Designing a minibinder against a Chloroflexota histidine phosphatase family protein

The site on this histidine phosphatase family protein from Chloroflexota poses a problem of mixed chemistry. Nonpolar side chains lie among acidic and basic ones, so a binder must cover the greasy surface without stranding a charge. The starting binder has three helices. Structures are modelled, and each gain, loss or retention of binding is computed rather than measured.

Target sequence: MTSPEVVDSIAERLAMVPAEGDVALIVRHAERGEIPSGEFGTDVPLTARGVADAQRLGAALRSVREQVSTVSSPVLRCVQTAEAILRGGGLPGVAALDRMLGDPGPFVVDPEVSGKLFLQTGKFEIVHRQLSDAEPPPGMRLMAEGIELLLCPTTDNLGNQGRLNVYVTHDAVLSVLAATPFRSPLKTTGWPQYLEGLLLWRTAGLLQFSWRAFERASYSMRG

Starting binder: MSERERRDEEALKRAYELYRRIAKRRGLPEMSFEEFERYVYRKAEEEGLNINDILADFILKIL

Co-folded model of the target and the binder:
């Protein structure tokens, strides 16, 4: 369920970040139709409510930040979400695509192997294994490596130009990202709702994270 | 060495190499693998978390 509360929460949290600082927002795609059992649902589109909610998010983000761009997983529902955000914010253009956001995302090395496991056990079990065991599930890379692959490019250029960069991804990817900086097991942080998002920015060189009501500064190990 | 210990050691070595690349790029202090290993196991015990969580948390903190 995506609600006005999710959109309002993101906008409120974004407004608390210094306006001159760049921000990355990593969000789960908006509400989509049902995915049949045993399928990836690659072609399952957003619902009409999902489109409207994404447009509402876009408008809310633009009320706080003038400069908004989107990058998306290439999967249809993520692209639709990113483009609905742009339209809702009154912005021209199309979402840039990045396979580190999905298909296959940052944690997959062998999509055939990991895909079979996904269809057999489901996304909750795979994420549970990722968070519980140093050895990654079959066909996947070390969790820390996947986190770096996604977050290094999303955070490398965070400066002070007042930009908001929106990255549209999938619940399984976002679940891992949200669980990690708050030292919370998956079951304590909960599963991402549609359009729920992780905010990232820097303050004095330290990477900051905001997830729901949690907020935690990263430190720099500067020599 | 148990199978769990072997898997943990491999994860530690991979995360250490990742840390070294980030540290070089960011100009961060470098530690030896032995120092890194001690840190990770100490933090895992202190926090009641598996080493996988500590490794991911460590990488996040130095990005």
């Amino acid at each position: 369920m995506t609600s006005p509360e999710v959109v309002d929460s993101i906008a409120e949290r974004l407004a608390m970040v210094p306006a001159e600082g760049d921000v990355a927002l990593i969000v789960r795609h908006a509400e989509r139709g049902e995915i049949p059992s045993g399928e990836f649902g690659t072609d399952v589109p957003l619902t009409a409510r999902g489109v409207a909610d994404a447009q509402r998010l876009g408008a809310a983000l633009r009320s706080v930040r003038e400069q908004v761009s989107t990058v998306s997983s290439p999967v249809l529902r993520c692209v639709q979400t990113a483009e609905a955000i742009l339209r809702g914010g009154g912005l021209p253009g199309v979402a840039a695509l990045d396979r580190m956001l999905g298909d296959p995302g940052p944690f997959v090395v062998d999509p055939e192997v990991s895909g079979k496991l996904f269809l057999q056990t489901g996304k909750f079990e795979i994420v549970h294994r990722q968070l519980s065991d140093a050895e990654p599930p079959p066909g996947m890379r070390l969790m820390a490596e996947g986190i770096e692959l996604l977050l290094c490019p999303t955070t490398d250029n965070l400066g002070n130009q007042g930009r908001l960069n929106v990255y549209v991804t999938h619940d399984a990817v976002l679940s891992v990202l949200a669980a990690t900086p708050f030292r919370s097991p998956l079951k304590t942080t909960g599963w991402p709702q549609y359009l729920e998002g992780l905010l990232l920015w820097r303050t004095a060189g330290l990477l900051q994270f905001s997830w729901r009501a949690f907020e935690r500064a990263s430190y720099s190990m500067r020599g | 060495m148990s199978e769990r210990e072997r898997r943990d050691e491999e994860a530690l070595k991979r995360a250490y190499e990742l840390y070294r690349r980030i540290a070089k790029r960011r100009g961060l202090p470098e530690m030896s693998f032995e120092e890194f290993e001690r840190y990770v196991y100490r933090k895992a015990e202190e926090e009641g978390l598996n080493i996988n969580d500590i490794l991911a948390d460590f990488i996040l903190k130095i990005l």

Each variant is compared with the reference, the best design so far. All mutations are in the binder, and residues numbered above 63 belong to the target.

1. R25F removes a helix 1 arginine paired with the target's Glu148, while P29T changes a loop residue with no lasting target contact. The variant is expected to reduce affinity. Neither new residue engages the target, and the lost salt bridge is a plausible cause.

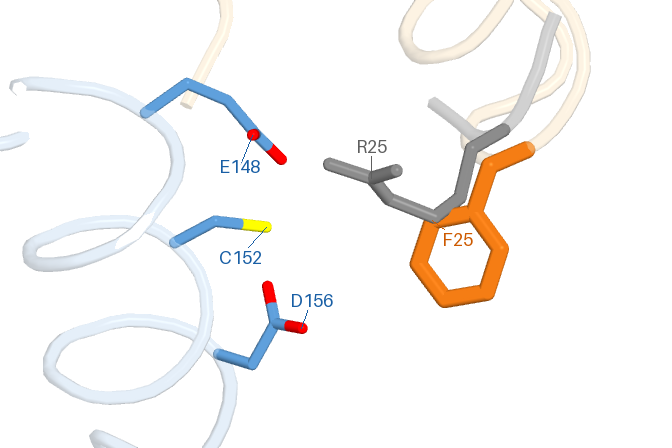
R25F near target Glu148, Cys152 and Asp156, with the old side chain gray, the new one orange and target residues blue. Throughout, dashed lines are the polar contacts of just the one model drawn; the text follows the consensus of the predictions, so the two can differ.

2. I22Q alters a helix 1 residue that grazes Glu148. L63N replaces the terminal leucine, which rests against the target's Leu151 and Leu207. A large reduction in affinity is expected. Gln22 still grazes Glu148, and Asn63 hydrogen-bonds to it but loses Leu207. The polar bond may be poor compensation for nonpolar contact.

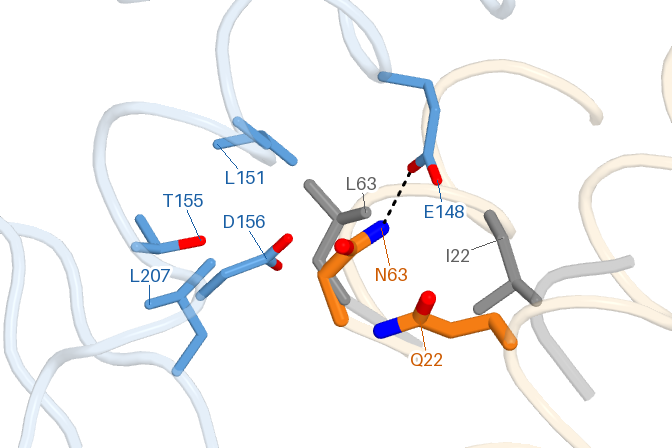
L63N and I22Q with target Glu148, Leu151 and Leu207.

3. K61D reverses a helix 3 charge beside Tyr219, and L63H replaces the leucine touching Leu151 and Leu207. Together they are expected to reduce affinity. Asp61 gains a salt bridge to Arg216, and His63 hydrogen-bonds to Glu148, Thr155 and Asp156. However, Leu207 and a backbone bond to Arg202 are lost, which may outweigh those gains.

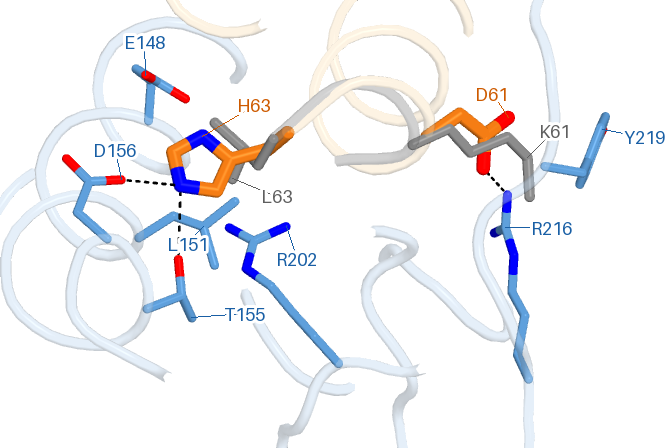
L63H and K61D with target Glu148, Thr155, Asp156 and Arg216.

4. R14Q removes a helix 1 arginine that lies against Leu142 and pairs with Glu145. Y39H changes a helix 2 residue without steady target contact. Affinity is expected to fall. Gln14 only brushes Leu142 and His39 stays unengaged, suggesting that arginine's reach and charge both help.

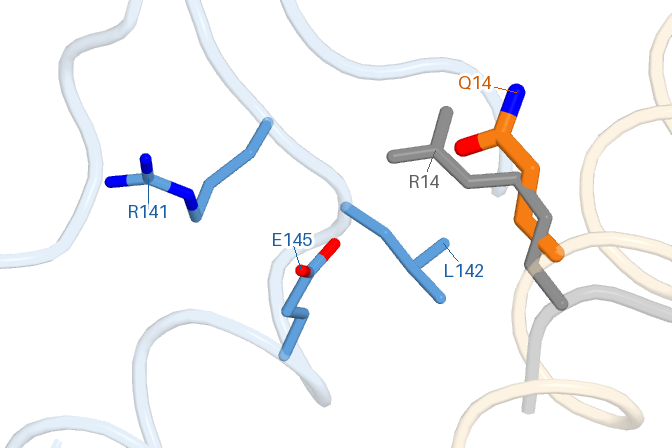
R14Q with target Arg141, Leu142 and Glu145.

5. R14N replaces the same arginine, and L18K puts a charge where a helix 1 leucine lies across Glu145 and Glu148. The pair is expected to reduce affinity sharply. The model cannot place this variant reliably, so its contacts offer no explanation. Asparagine, like glutamine, cannot form a salt bridge with Glu145.

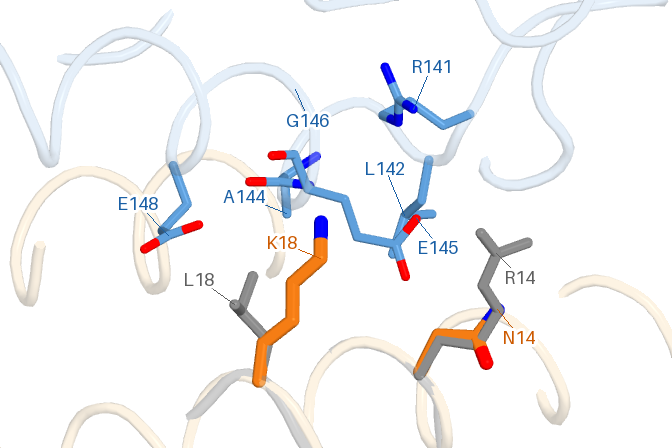
L18K and R14N laid onto the reference pose, near target Leu142, Glu145 and Glu148.

6. N50H changes a loop asparagine that hydrogen-bonds to the backbone of Leu131 and Ser132. A56S adds a hydroxyl in helix 3, in light contact with Met143, Ala144, Ile147 and Thr180. Lower affinity is expected. His50 trades the backbone bonds for contact with Ala134, while Ser56 keeps the same neighbors. Either the lost bonds or a hydroxyl in largely nonpolar surroundings could be responsible.

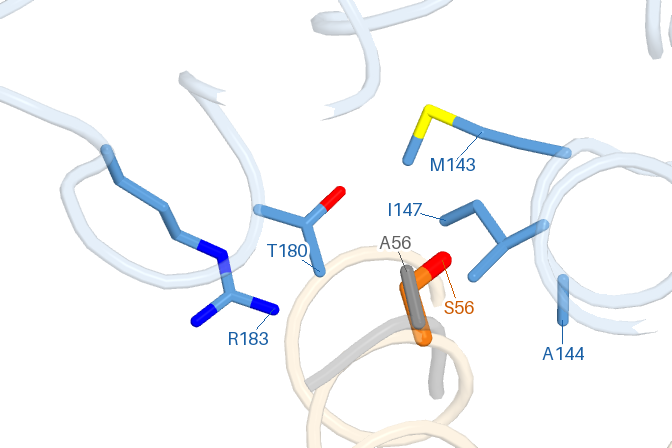
A56S with target Met143, Ala144, Ile147 and Thr180.

7. L28G strips the side chain from a loop residue without steady target contact, and L63E acidifies the leucine beside Leu151 and Leu207. This is expected to reduce affinity greatly. No trustworthy binding geometry emerges. A carboxylate may suit the leucine patch poorly, and glycine may loosen the loop.

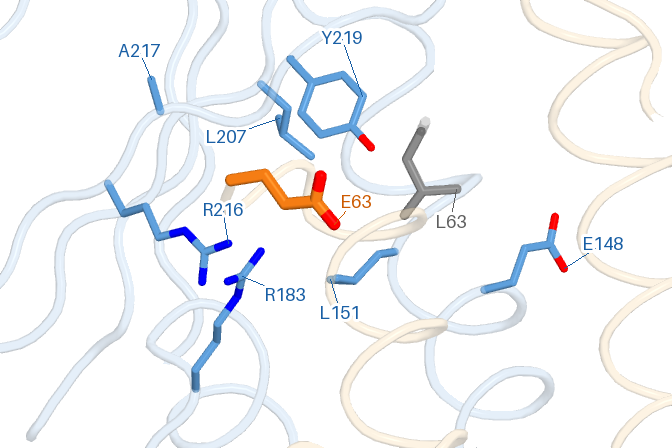
L63E laid onto the reference pose, near target Glu148, Leu151 and Leu207.

8. M31L changes a loop residue with no lasting target contact, and F58H replaces a helix 3 phenylalanine that skims Tyr219 and Met221. The expected reduction in affinity is large. Neither new residue holds onto the target. So small a contact change explains little, and the binder's own packing may suffer.

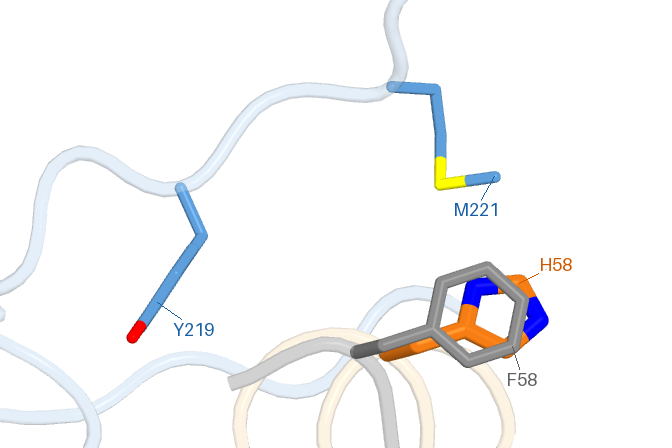
F58H with target Tyr219 and Met221.

9. R7K swaps the helix 1 base paired with Glu135, and L18Q makes the residue across Glu145 and Glu148 polar. The variant is expected to enhance affinity and becomes the reference. Lys7 keeps the salt bridge, while Gln18 adds hydrogen bonds to Glu148 and the Ala144 backbone. These may help, but neither mutation is tested alone.

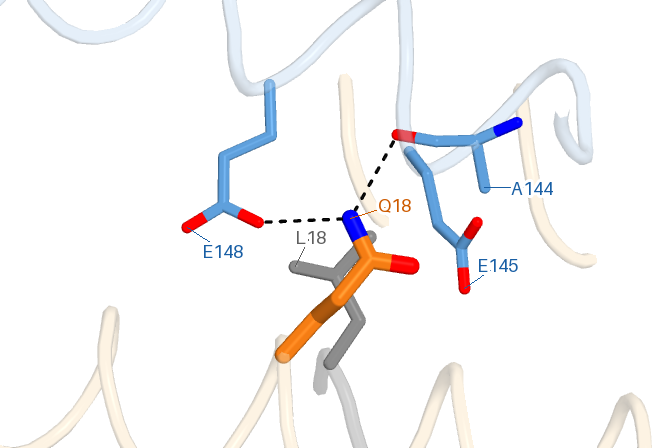
L18Q with target Ala144, Glu145 and Glu148.

10. Q18L removes the glutamine bonded to Ala144 and Glu148, and K61E replaces the lysine against Tyr219. Affinity is expected to drop. Leu18 regains its original contacts without hydrogen bonds, and Glu61 leaves Tyr219, merely brushing Ser220 and Met221. Either loss could contribute.

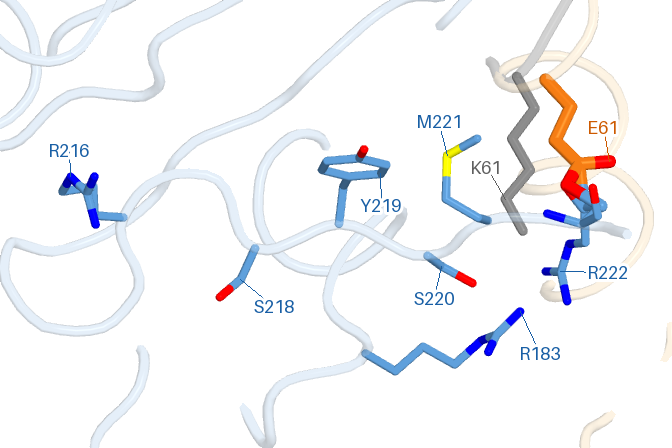
K61E with target Tyr219, Ser220 and Met221.

11. Q18L again removes those hydrogen bonds, now with D53M, which replaces a helix 3 aspartate at the fringe of Leu131 and Met143. Enhanced affinity is expected, and both mutations enter the reference. Leu18 sits as before, and Met53 settles against Leu131. A nonpolar chain probably suits this spot better than a carboxylate. The result also suggests that K61E contributed to the previous loss.

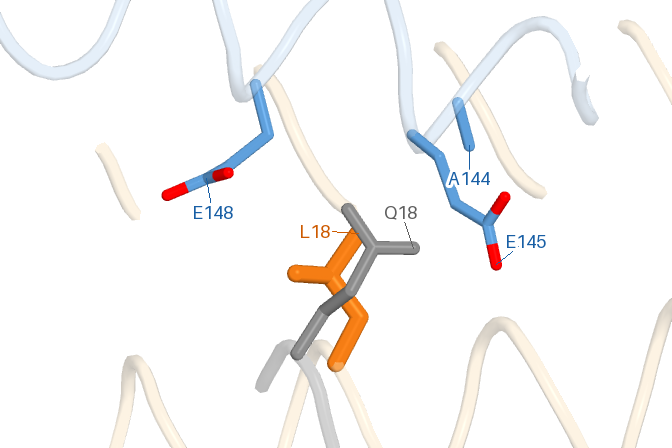
Q18L with target Ala144, Glu145 and Glu148.

12. N52D charges a helix 3 asparagine that hydrogen-bonds to the backbone of Gln130 and Asp133. K61E replaces the lysine near Tyr219 and the like-charged Arg183. The combination is expected to reduce affinity. Glu61 pairs with Arg183, but Asp52 loses the backbone bonds, probably because a carboxylate cannot donate them as an amide can.

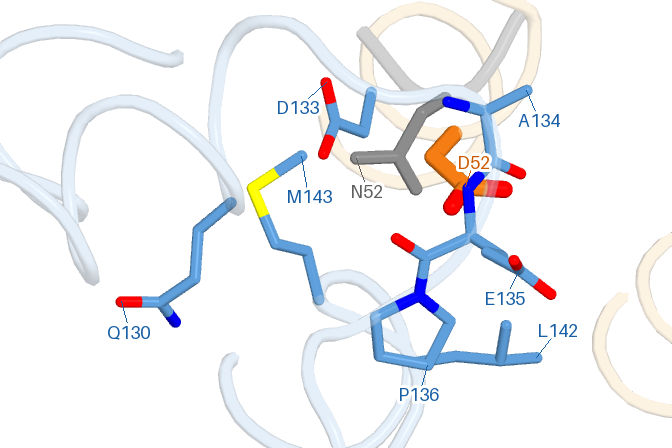
N52D with target Gln130, Asp133, Ala134 and Met143.

13. E10R reverses a helix 1 charge with no steady partner. D57Q neutralizes a helix 3 aspartate that pairs with Arg183 and hydrogen-bonds to Tyr219. This variant is expected to enhance affinity and becomes the reference. Arg10 forms a salt bridge with Glu135, while Gln57 bonds to the Thr180 backbone and lies against Thr180 and Tyr219. Both could help offset the lost Arg183 pairing.

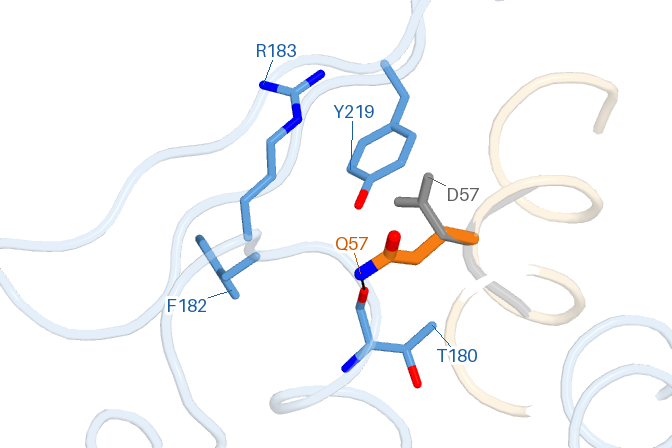
D57Q with target Thr180, Arg183 and Tyr219.

14. K43E in helix 2 and L49R in the following loop change residues with no steady target contact in the reference. Affinity is expected to stay about the same, and neither is kept. Glu43 remains unengaged, while Arg49 hydrogen-bonds to the backbone of Phe182 and Arg183. Approaching another arginine may cancel the benefit.

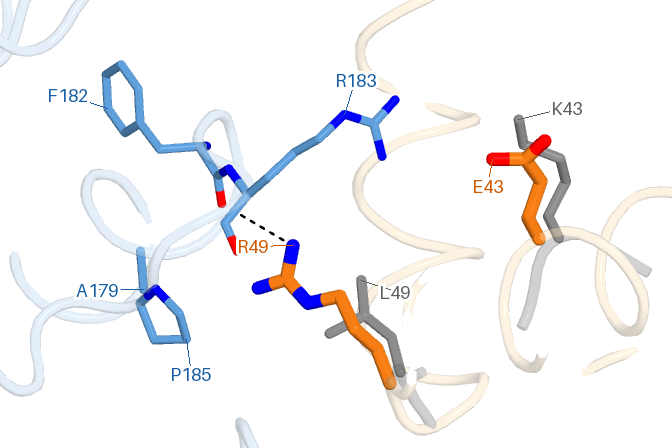
L49R and K43E with target Phe182 and Arg183.

15. R26H replaces a helix 1 arginine paired with Asp156, near Arg202. L60W enlarges a helix 3 leucine nestled among Ile147, Thr180, Pro181, Phe209 and Tyr219. Reduced affinity is expected. His26 bonds to Glu148 instead, and Trp60 reaches Leu177, Leu200 and Leu207, but the binder's Arg14 loses Glu145. The bulky ring may shift the binder, although losing the Asp156 pairing could also matter.

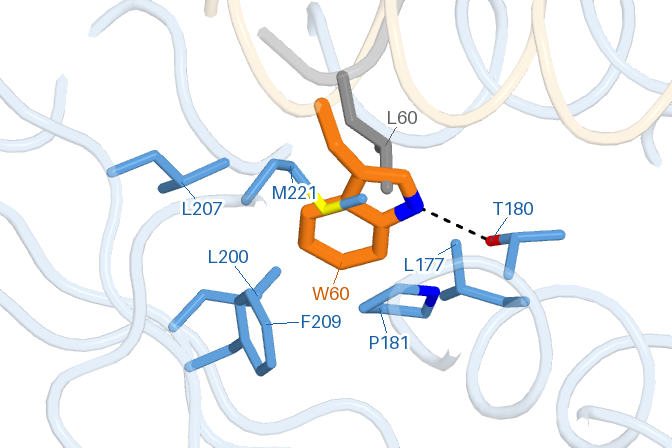
L60W with target Leu177, Pro181, Leu200, Leu207 and Phe209.

16. I22Y enlarges the isoleucine now resting against Glu148, and Q57H replaces the glutamine at Thr180 and Tyr219. Affinity is expected to fall steeply. Tyr22 only skims Glu148 and Cys152, while His57 keeps the backbone bond but shifts its packing from Thr180 to Arg183. The rings may fit poorly, though these modest changes hardly explain the size of the loss.

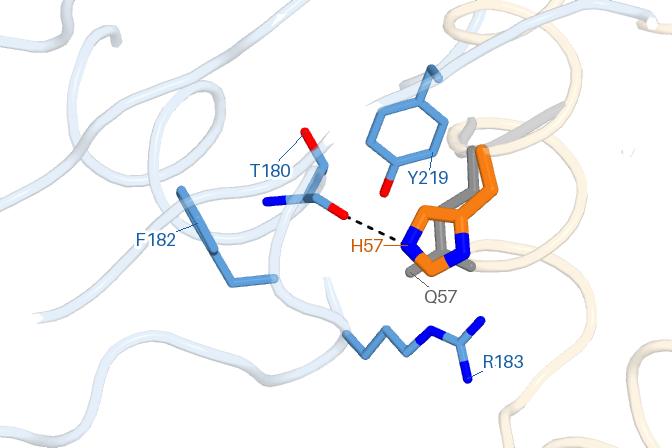
Q57H with target Thr180, Arg183 and Tyr219.

17. F58I changes a phenylalanine now without steady target contact, and K61D replaces the lysine against Tyr219. The pair is expected to roughly preserve affinity and is not kept. Ile58 reaches Met221 and Asp61 pairs with Arg216, but the binder's Gln57 and Leu60 lose some packing, perhaps balancing the gains.

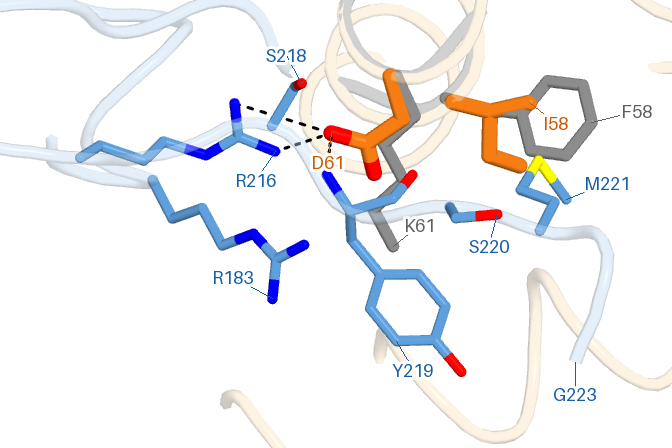
K61D and F58I with target Arg216, Tyr219 and Met221.

The best design is variant 13, carrying R7K, E10R, D53M and D57Q, with Leu18 restored. Its interface is modelled with confidence, and its expected affinity is far above that of the start.

Final binder: MSERERKDERALKRAYELYRRIAKRRGLPEMSFEEFERYVYRKAEEEGLNINMILAQFILKIL

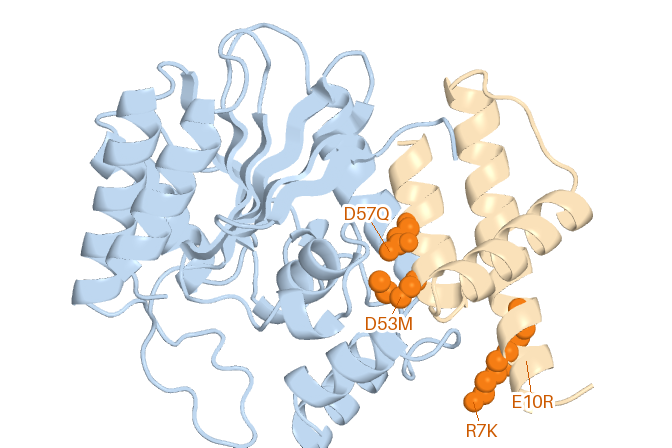
The final complex, with the target pale blue, the binder pale orange and side chains that differ from the start as orange spheres.

Because mutations come in pairs, preferences at single positions remain inferences. The predictions favor long basic side chains along helix 1 facing the target's acids: binder Arg10 with Glu135, Arg14 with Glu145, Arg25 with Glu148 and Arg26 with Asp156. Leucine and glutamine both appear acceptable at position 18.

On helix 3 and the terminus, they favor aliphatic side chains: Met53, a small Ala56, Leu60 among the target's Ile147, Pro181 and Phe209, and Leu63 against Leu151. Neutral amides at binder positions 50, 52 and 57 supply hydrogen bonds to the target backbone.

The predictions disfavor variants that shorten and neutralize Arg14, make position 63 polar, replace Ile22, enlarge Leu60, or put acid at 52 or histidine at 58. Acid at 61 brings no predicted gain in any pairing tried, even when it forms a salt bridge. New polar contacts appear to help little when they come at the cost of existing packing or backbone bonds.